Scientist: The target is a putative pre-16S rRNA nuclease from an Ignavibacteria bacterium: MGRILGIDFGVKRIGLSLSDPTKTLASPLPTIQNDHKTIEKIINIINQNEVEKIVIGYPVNMNGSKSEICKFVDEFISDLTKKIDIEIIKRDERLTSYIAEQQILESVKSKKKRQDKSLIDQFSARIILQEYLDEIKSNKS

The starting minibinder is: QEFNTPKEMMDYAMQAYLQSGGSDEAEQIMNEFQKSFTAAVDNGDTEAQEEAFRSYLEAMKAQ

Folding the sequences together gives this model.
Amino acid sequence: MGRILGIDFGVKRIGLSLSDPTKTLASPLPTIQNDHKTIEKIINIINQNEVEKIVIGYPVNMNGSKSEICKFVDEFISDLTKKIDIEIIKRDERLTSYIAEQQILESVKSKKKRQDKSLIDQFSARIILQEYLDEIKSNKS
Amino acid sequence: QEFNTPKEMMDYAMQAYLQSGGSDEAEQIMNEFQKSFTAAVDNGDTEAQEEAFRSYLEAMKAQ
Repeated sequence: MGRILGIDFGVKRIGLSLSDPTKTLASPLPTIQNDHKTIEKIINIINQNEVEKIVIGYPVNMNGSKSEICKFVDEFISDLTKKIDIEIIKRDERLTSYIAEQQILESVKSKKKRQDKSLIDQFSARIILQEYLDEIKSNKS
Repeated sequence: QEFNTPKEMMDYAMQAYLQSGGSDEAEQIMNEFQKSFTAAVDNGDTEAQEEAFRSYLEAMKAQ
């Protein structure tokens, strides 16, 4: 069985996480820069890890309207699906603990003032995927 | 405190890292934990999972 890739899309950086083969644990992957090589890098990760599904954060505004980031996420999905045939799940971030946990992560990130290696970006991507894994496990009961 | 699943161990490890304030030493300790722990989870090796987690906790206490 394949793995699930979690994506926290950002204009400058892409946060990544990967499930174990049993789809129980989401683990962070190194963050990548968002540039003209992004699709190629994602395809390589998909092939190297036998990814069968992608879960990507979809940060709608609290009123349900699309944020500006959602427009970029839609464009990214469109470009990616031209090259792969993998199910992509857009995960609405309003109804999870994601927002509260993001506030905690940003507080630590602000104190660090570091940009090259931030576990905080990796943890953000893990949160998105882990909540999805927990949800599908709960729904199977 | 008892930890029965890899998710519980990872959640606790992340919380401990965040409570440390994310120093350079804590970051290195977390990176080493993630490498060994995810490999152990991928292999279904529960003894290696527990060993990686125990080593993480001891290293974080020493900081």

How does it sit?

Colleague: Helix 1 lies against target L25, F123 and R126. Helix 2 runs past target L119, P28 and D20 to a salt bridge with R3. Every structure and outcome here is a prediction, with no measured affinity behind it. Each trial mutates the template, the best binder so far.

Scientist: In helix 1, K7 touches target Q130 and forms a salt bridge with D134. Does binding get worse or better with K7V?

Colleague: Better, the prediction says. Valine gives up the bridge but meets target T24, L25 and Q130, suggesting that nonpolar packing matters more here. This becomes the template.

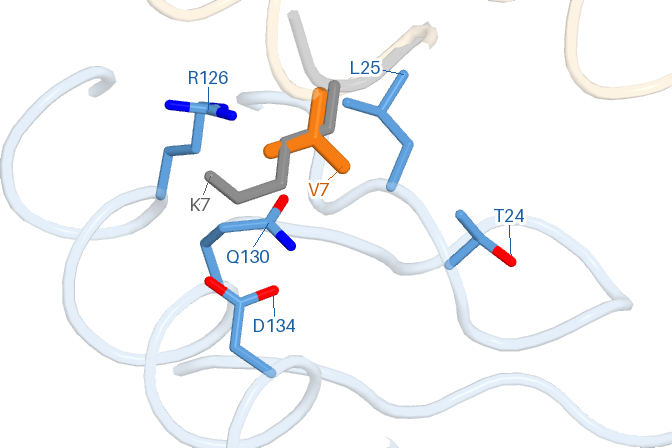
K7V near target L25, Q130 and D134, with the old side chain gray, the new one orange and target residues blue. Here and below, any dashes link polar atoms that lie close in one sampled model; only those that persist from model to model count as bonds in the text.

Scientist: In helix 2, M30 touches target L119 and F123, V41 touches D20 and L25, and D42 pairs with R3. How do M30I, V41K and D42R affect the favourability of binding?

Colleague: It is predicted to fall sharply, and no reliable pose emerges. Arginine might repel target R3, and lysine may suit L25 poorly, but the mutations cannot be separated.

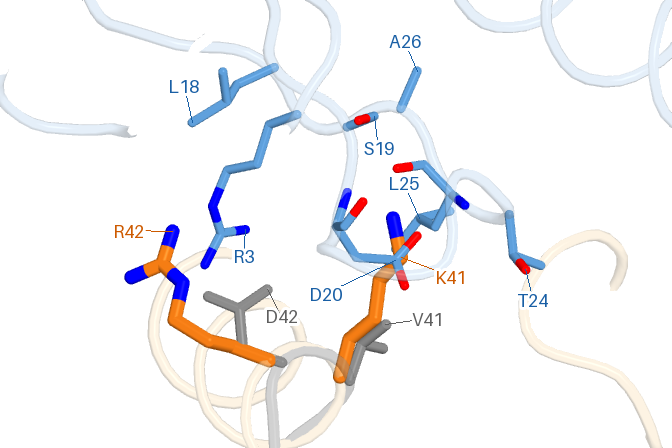
V41K and D42R laid onto the earlier pose, near target R3, D20 and L25.

Scientist: In helix 1, P6 grazes target T24 and L25, while Y17 hydrogen-bonds to K112 and touches L119 and F123. Is the P6M, Y17F variant a weaker or stronger partner?

Colleague: Far weaker, by prediction, with no trustworthy pose. Losing the tyrosine hydroxyl could matter, as could replacing proline near the helix start.

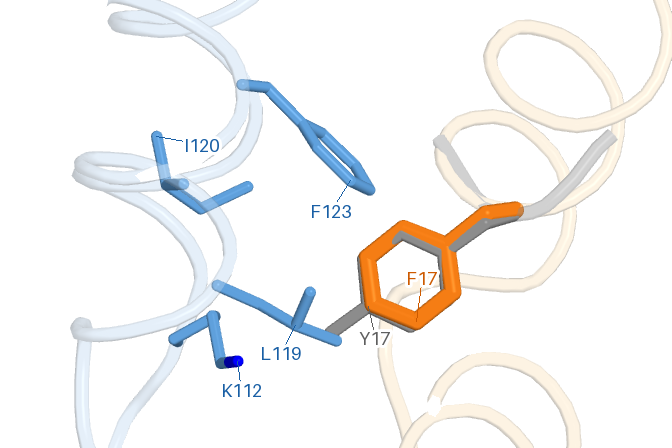
Y17F laid onto the earlier pose, near target K112, L119 and F123.

Scientist: D11 forms a salt bridge with target R126, and loop residue S23 has no stable contact. Would D11H with S23F raise or lower binding?

Colleague: The expectation is much lower binding. Neither new residue holds onto the target, and the binder shifts, breaking its E27 bridge to target K112. Losing the charge opposite R126 may contribute.

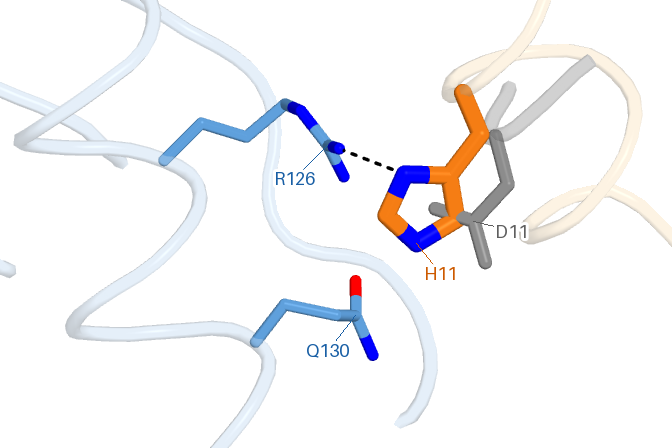
D11H near target R126 and Q130.

Scientist: T38, in helix 2, rests on target S27. Is binding worse or better with T38M?

Colleague: Worse, as modelled. Methionine also reaches target D20 and L25, but the pose moves, and binder E27 and M30 leave target L119. The local gain seems to cost contacts further along the helix.

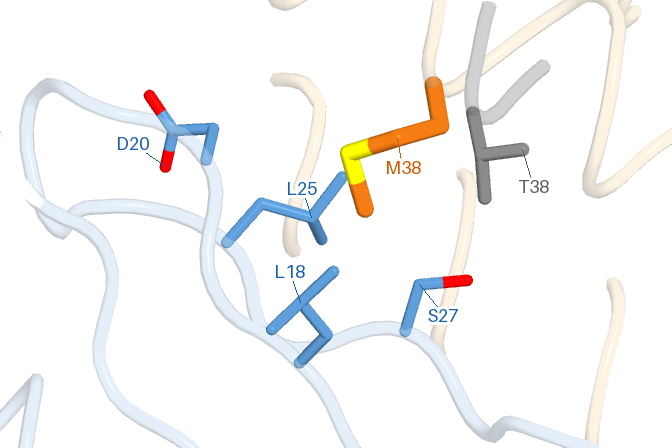
T38M near target D20, L25 and S27.

Scientist: D11 pairs with target R126, S23 is free, and E27 pairs with K112 and touches L119. What do D11T, S23P and E27A do to favourability?

Colleague: It goes down in the prediction. Threonine only brushes target R126, alanine only brushes L119, and proline stays free. The lost salt bridges are a plausible cause.

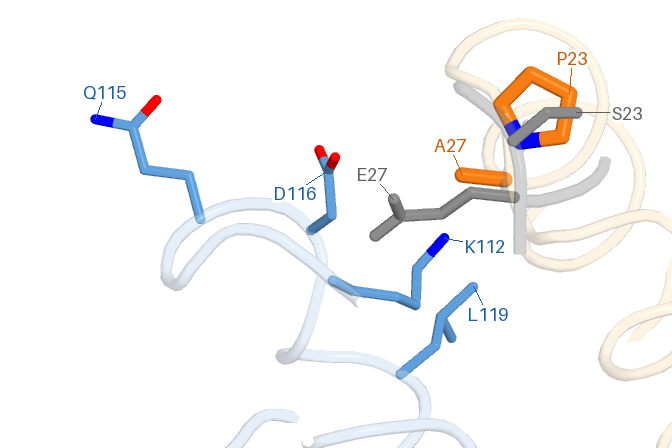
E27A and S23P, with target K112, D116 and L119.

Scientist: Loop residue G22 lightly touches target K112, and Q34 in helix 2 rests on P28. Do G22D and Q34F make a weaker or stronger partner?

Colleague: Stronger, it appears from the modelling. Aspartate hydrogen-bonds to target S110 and touches K112, while phenylalanine spans P28 and F123. The pose shifts: binder E27 loses its salt bridge, but Q15 bonds to target S107. Both the polar anchor and the ring may help, and both join the template.

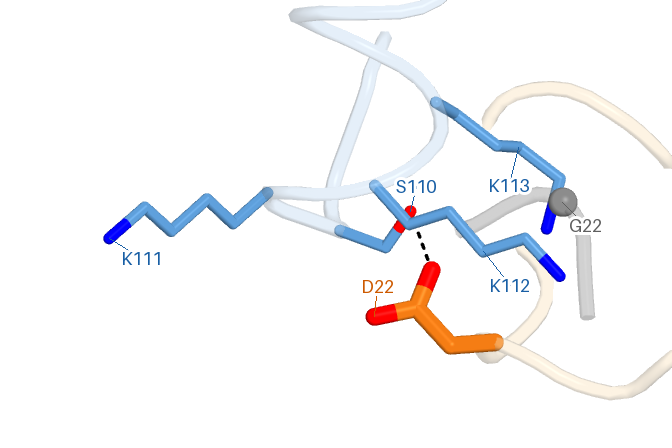
G22D near target S110 and K112, with the old binder laid onto the new pose.

Scientist: V41 sits against target D20 and L25. Would V41A raise or lower binding?

Colleague: It is predicted to lower it greatly. Alanine scarcely reaches either residue, so valine's branched bulk probably fills a space that needs filling.

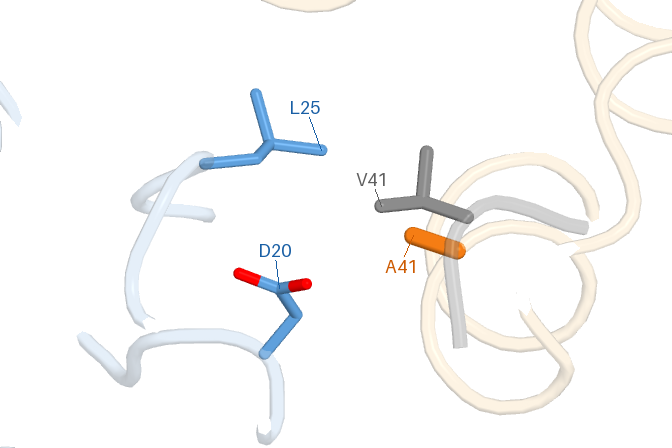
V41A beside target D20 and L25.

Scientist: D11 pairs with target R126, Q15 bonds to S107, and the backbone of loop residue G21 bonds to K113. Worse or better with D11N, Q15M and G21P?

Colleague: Most likely neither, going by the prediction. Asparagine hydrogen-bonds to target R126, methionine lies against S107, and proline keeps the backbone bond. Retaining each partner may explain the tolerance. The template stays.

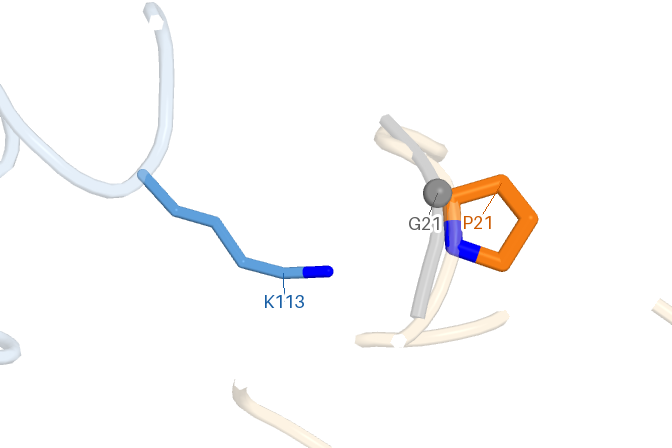
G21P beside target K113.

Scientist: Q19, in helix 1, skims target S107 and K109. How does Q19Y affect favourability?

Colleague: It is computed to stay about the same. Tyrosine settles against both, but binder L18 loses a backbone bond to target K109, perhaps offsetting that. It is not kept.

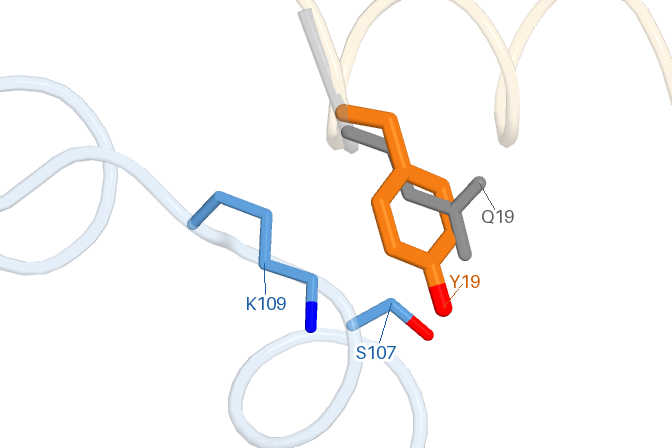
Q19Y near target S107 and K109.

Scientist: M10 touches target L25, S27, P28 and R126. Binder L18 nestles among target I104, S107, V108 and F123, and G21 bonds to K113. Weaker or stronger with M10V, L18S and G21E?

Colleague: Much weaker, the model suggests. Valine misses target S27 and P28, serine hardly touches the leucine's patch, and glutamate finds no lasting partner. Reduced hydrophobic packing is a likely contributor.

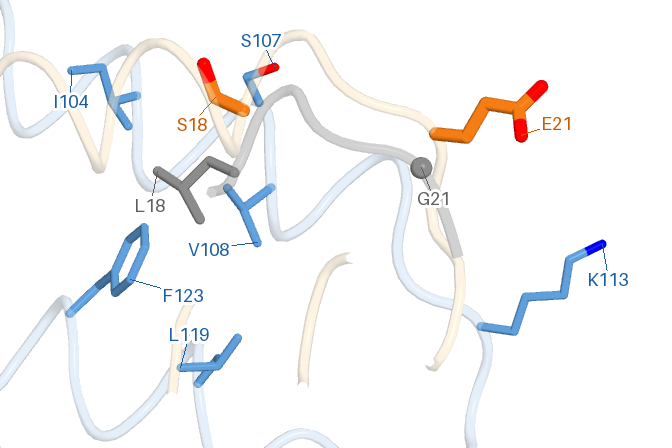
L18S and G21E near target I104, V108, K113 and F123.

Scientist: D11 pairs with target R126, Q19 skims S107 and K109, and loop residue S20 bonds to K113. Would D11E, Q19E and S20T raise or lower binding?

Colleague: Lower it, by prediction. E11 keeps the bridge but approaches target D134, a like charge. E19 and T20 lose touch, and the pose shifts. Repulsion and the lost loop bonds could both matter.

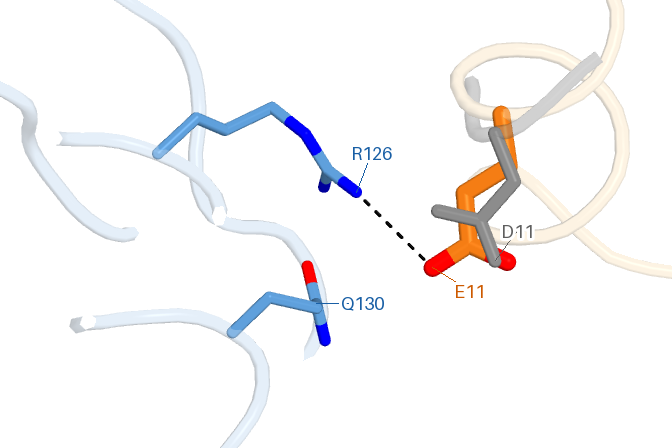
D11E near target R126 and Q130.

Scientist: G21 bonds to target K113, T38 now just grazes S27, and E50 in helix 3 has no stable contact. Worse or better with G21P, T38L and E50K?

Colleague: Better, as predicted. Proline keeps the backbone bond, leucine covers target D20 and S27, and lysine stays free. Binder N31 also gains a hydrogen bond to target Q122. Leucine's packing may help, though nothing isolates it. All three enter the template.

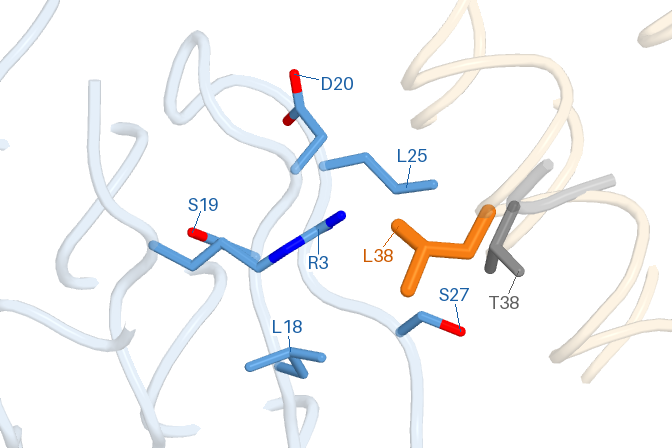
T38L near target D20 and S27.

Scientist: Q15 bonds to target S107, L38 covers D20 and S27, and T46 in helix 3 is free. How do Q15R, L38R and T46K affect favourability?

Colleague: The computed favourability drops steeply. R15 and K46 find no steady partner, and R38 only skims target S27, P28 and L29. Long, charged side chains seem poor replacements for the lost bond and packing.

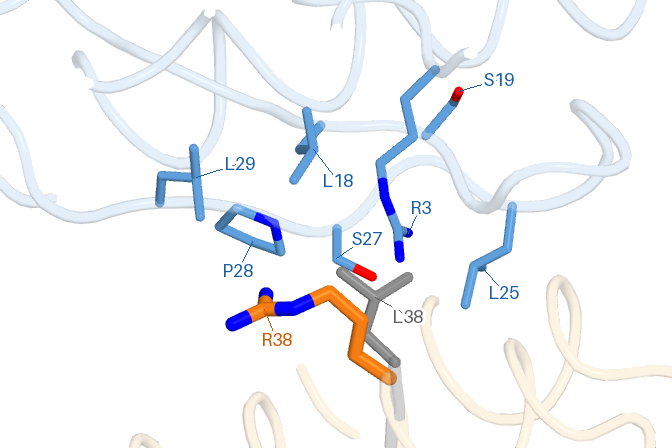
L38R near target S27, P28 and L29.

Scientist: V7 touches target L25 and Q130, Q15 bonds to S107, and F34 spans P28 and F123, its backbone bonding to S27. Weaker or stronger with V7A, Q15R and F34Y?

Colleague: Far weaker in the prediction. Alanine gains a backbone bond to target R126 but leaves L25. Arginine merely brushes S107 and F123, and tyrosine retains only P28. Thinner nonpolar packing may be partly responsible.

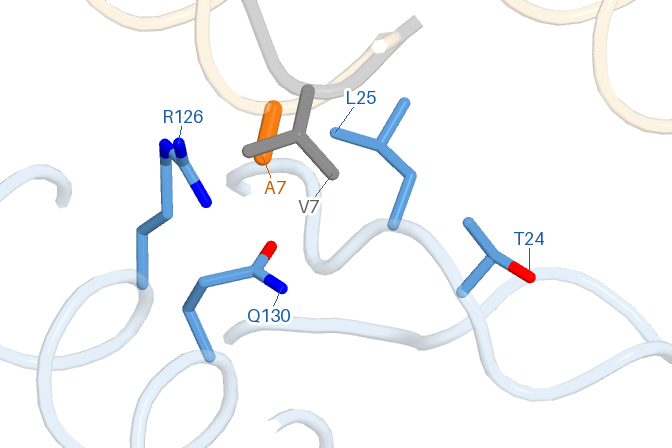
V7A near target L25, R126 and Q130.

Scientist: D22 bonds to target S110 and touches K112, while E27 now lies near the like-charged D116. Would D22L with E27I raise or lower binding?

Colleague: It would be expected to lower it. Leucine moves to target V108 and K113, isoleucine makes no stable contact, and binder Y17 loses K113. Any relief from repulsion seems outweighed by disturbing the loop.

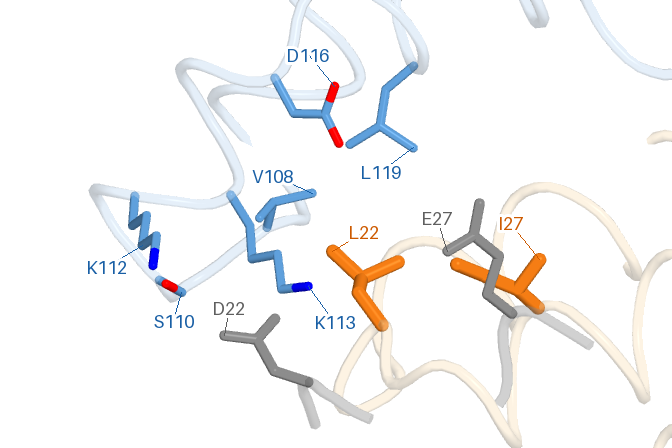
D22L and E27I near target V108, S110, K113 and D116.

Scientist: Y17 touches target K113 and L119, with a backbone bond to K113. N31 bonds to Q122, and L38 covers D20 and S27. Worse or better with Y17F, N31Q and L38F?

Colleague: Much worse, according to the model. F17 adds target F123 but loses the backbone bond, Q31 loses Q122, and F38 adds target L18 and S19. The extra packing evidently does not compensate, though the contacts single out no cause.

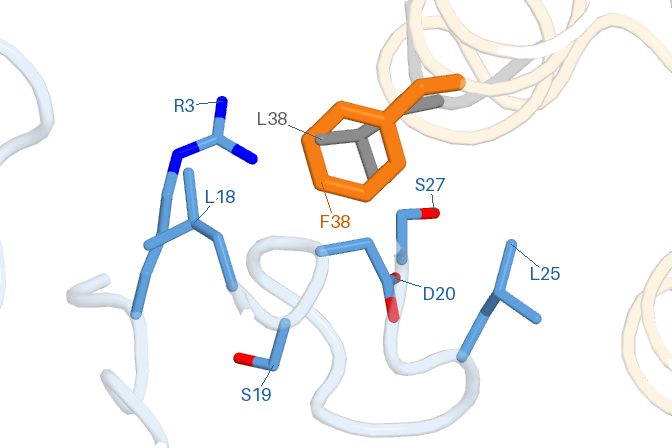
L38F near target L18, S19, D20 and S27.

Scientist: D22 bonds to target S110, E27 sits near D116, and F34 spans P28 and F123. What happens to favourability with D22G, E27W and F34L?

Colleague: A large fall is predicted. Tryptophan reaches target Q115 and L119, but glycine loses S110, leucine keeps only P28, and the binder shifts. Either loss could contribute.

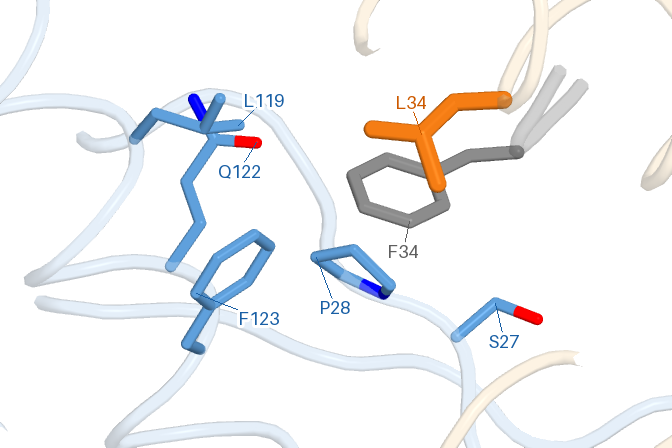
F34L near target P28 and F123.

Scientist: And F34L alone, replacing that ring between target P28 and F123: weaker or stronger?

Colleague: Far weaker, the prediction indicates. Leucine again holds only target P28, the pose shifts, and binder Q15 and Y17 lose their hydrogen bonds. Phenylalanine's reach to F123 probably helps seat the whole binder.

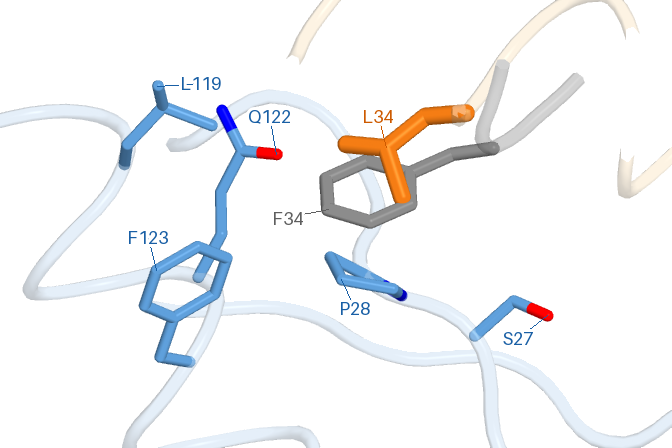
F34L with target S27, P28 and F123.

Scientist: Which design comes out best overall?

Colleague: The one carrying K7V, G21P, G22D, Q34F, T38L and E50K. It is predicted to bind far better than the start, with a confidently modelled interface: QEFNTPVEMMDYAMQAYLQSPDSDEAEQIMNEFFKSFLAAVDNGDTEAQKEAFRSYLEAMKAQ

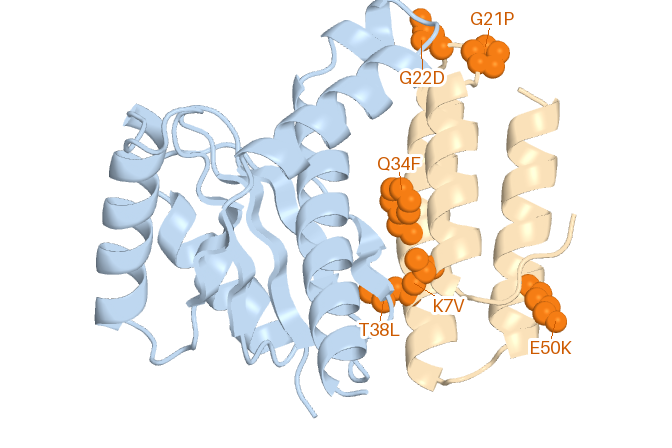
The final complex, with the target pale blue, the binder pale orange and side chains that differ from the start as orange spheres.

Scientist: What does this target want from a binder?

Colleague: The predictions favor nonpolar coverage of target L25, P28 and F123. The clearest evidence supports valine at binder positions 7 and 41 and phenylalanine at 34. Combined mutations also point to M10, Y17, L18 and L38.

Around that core, they favor polar partners: D11, or perhaps asparagine, for target R126; binder S20 and D22 for target K113 and S110; N31 for Q122; and D42 for R3.

They discourage shrinking the core side chains, and variants with arginine at 15, 38 or 42 fare poorly, though always alongside other mutations. Extra contacts alone are no guide, since a larger side chain can gain locally while unseating the binder elsewhere.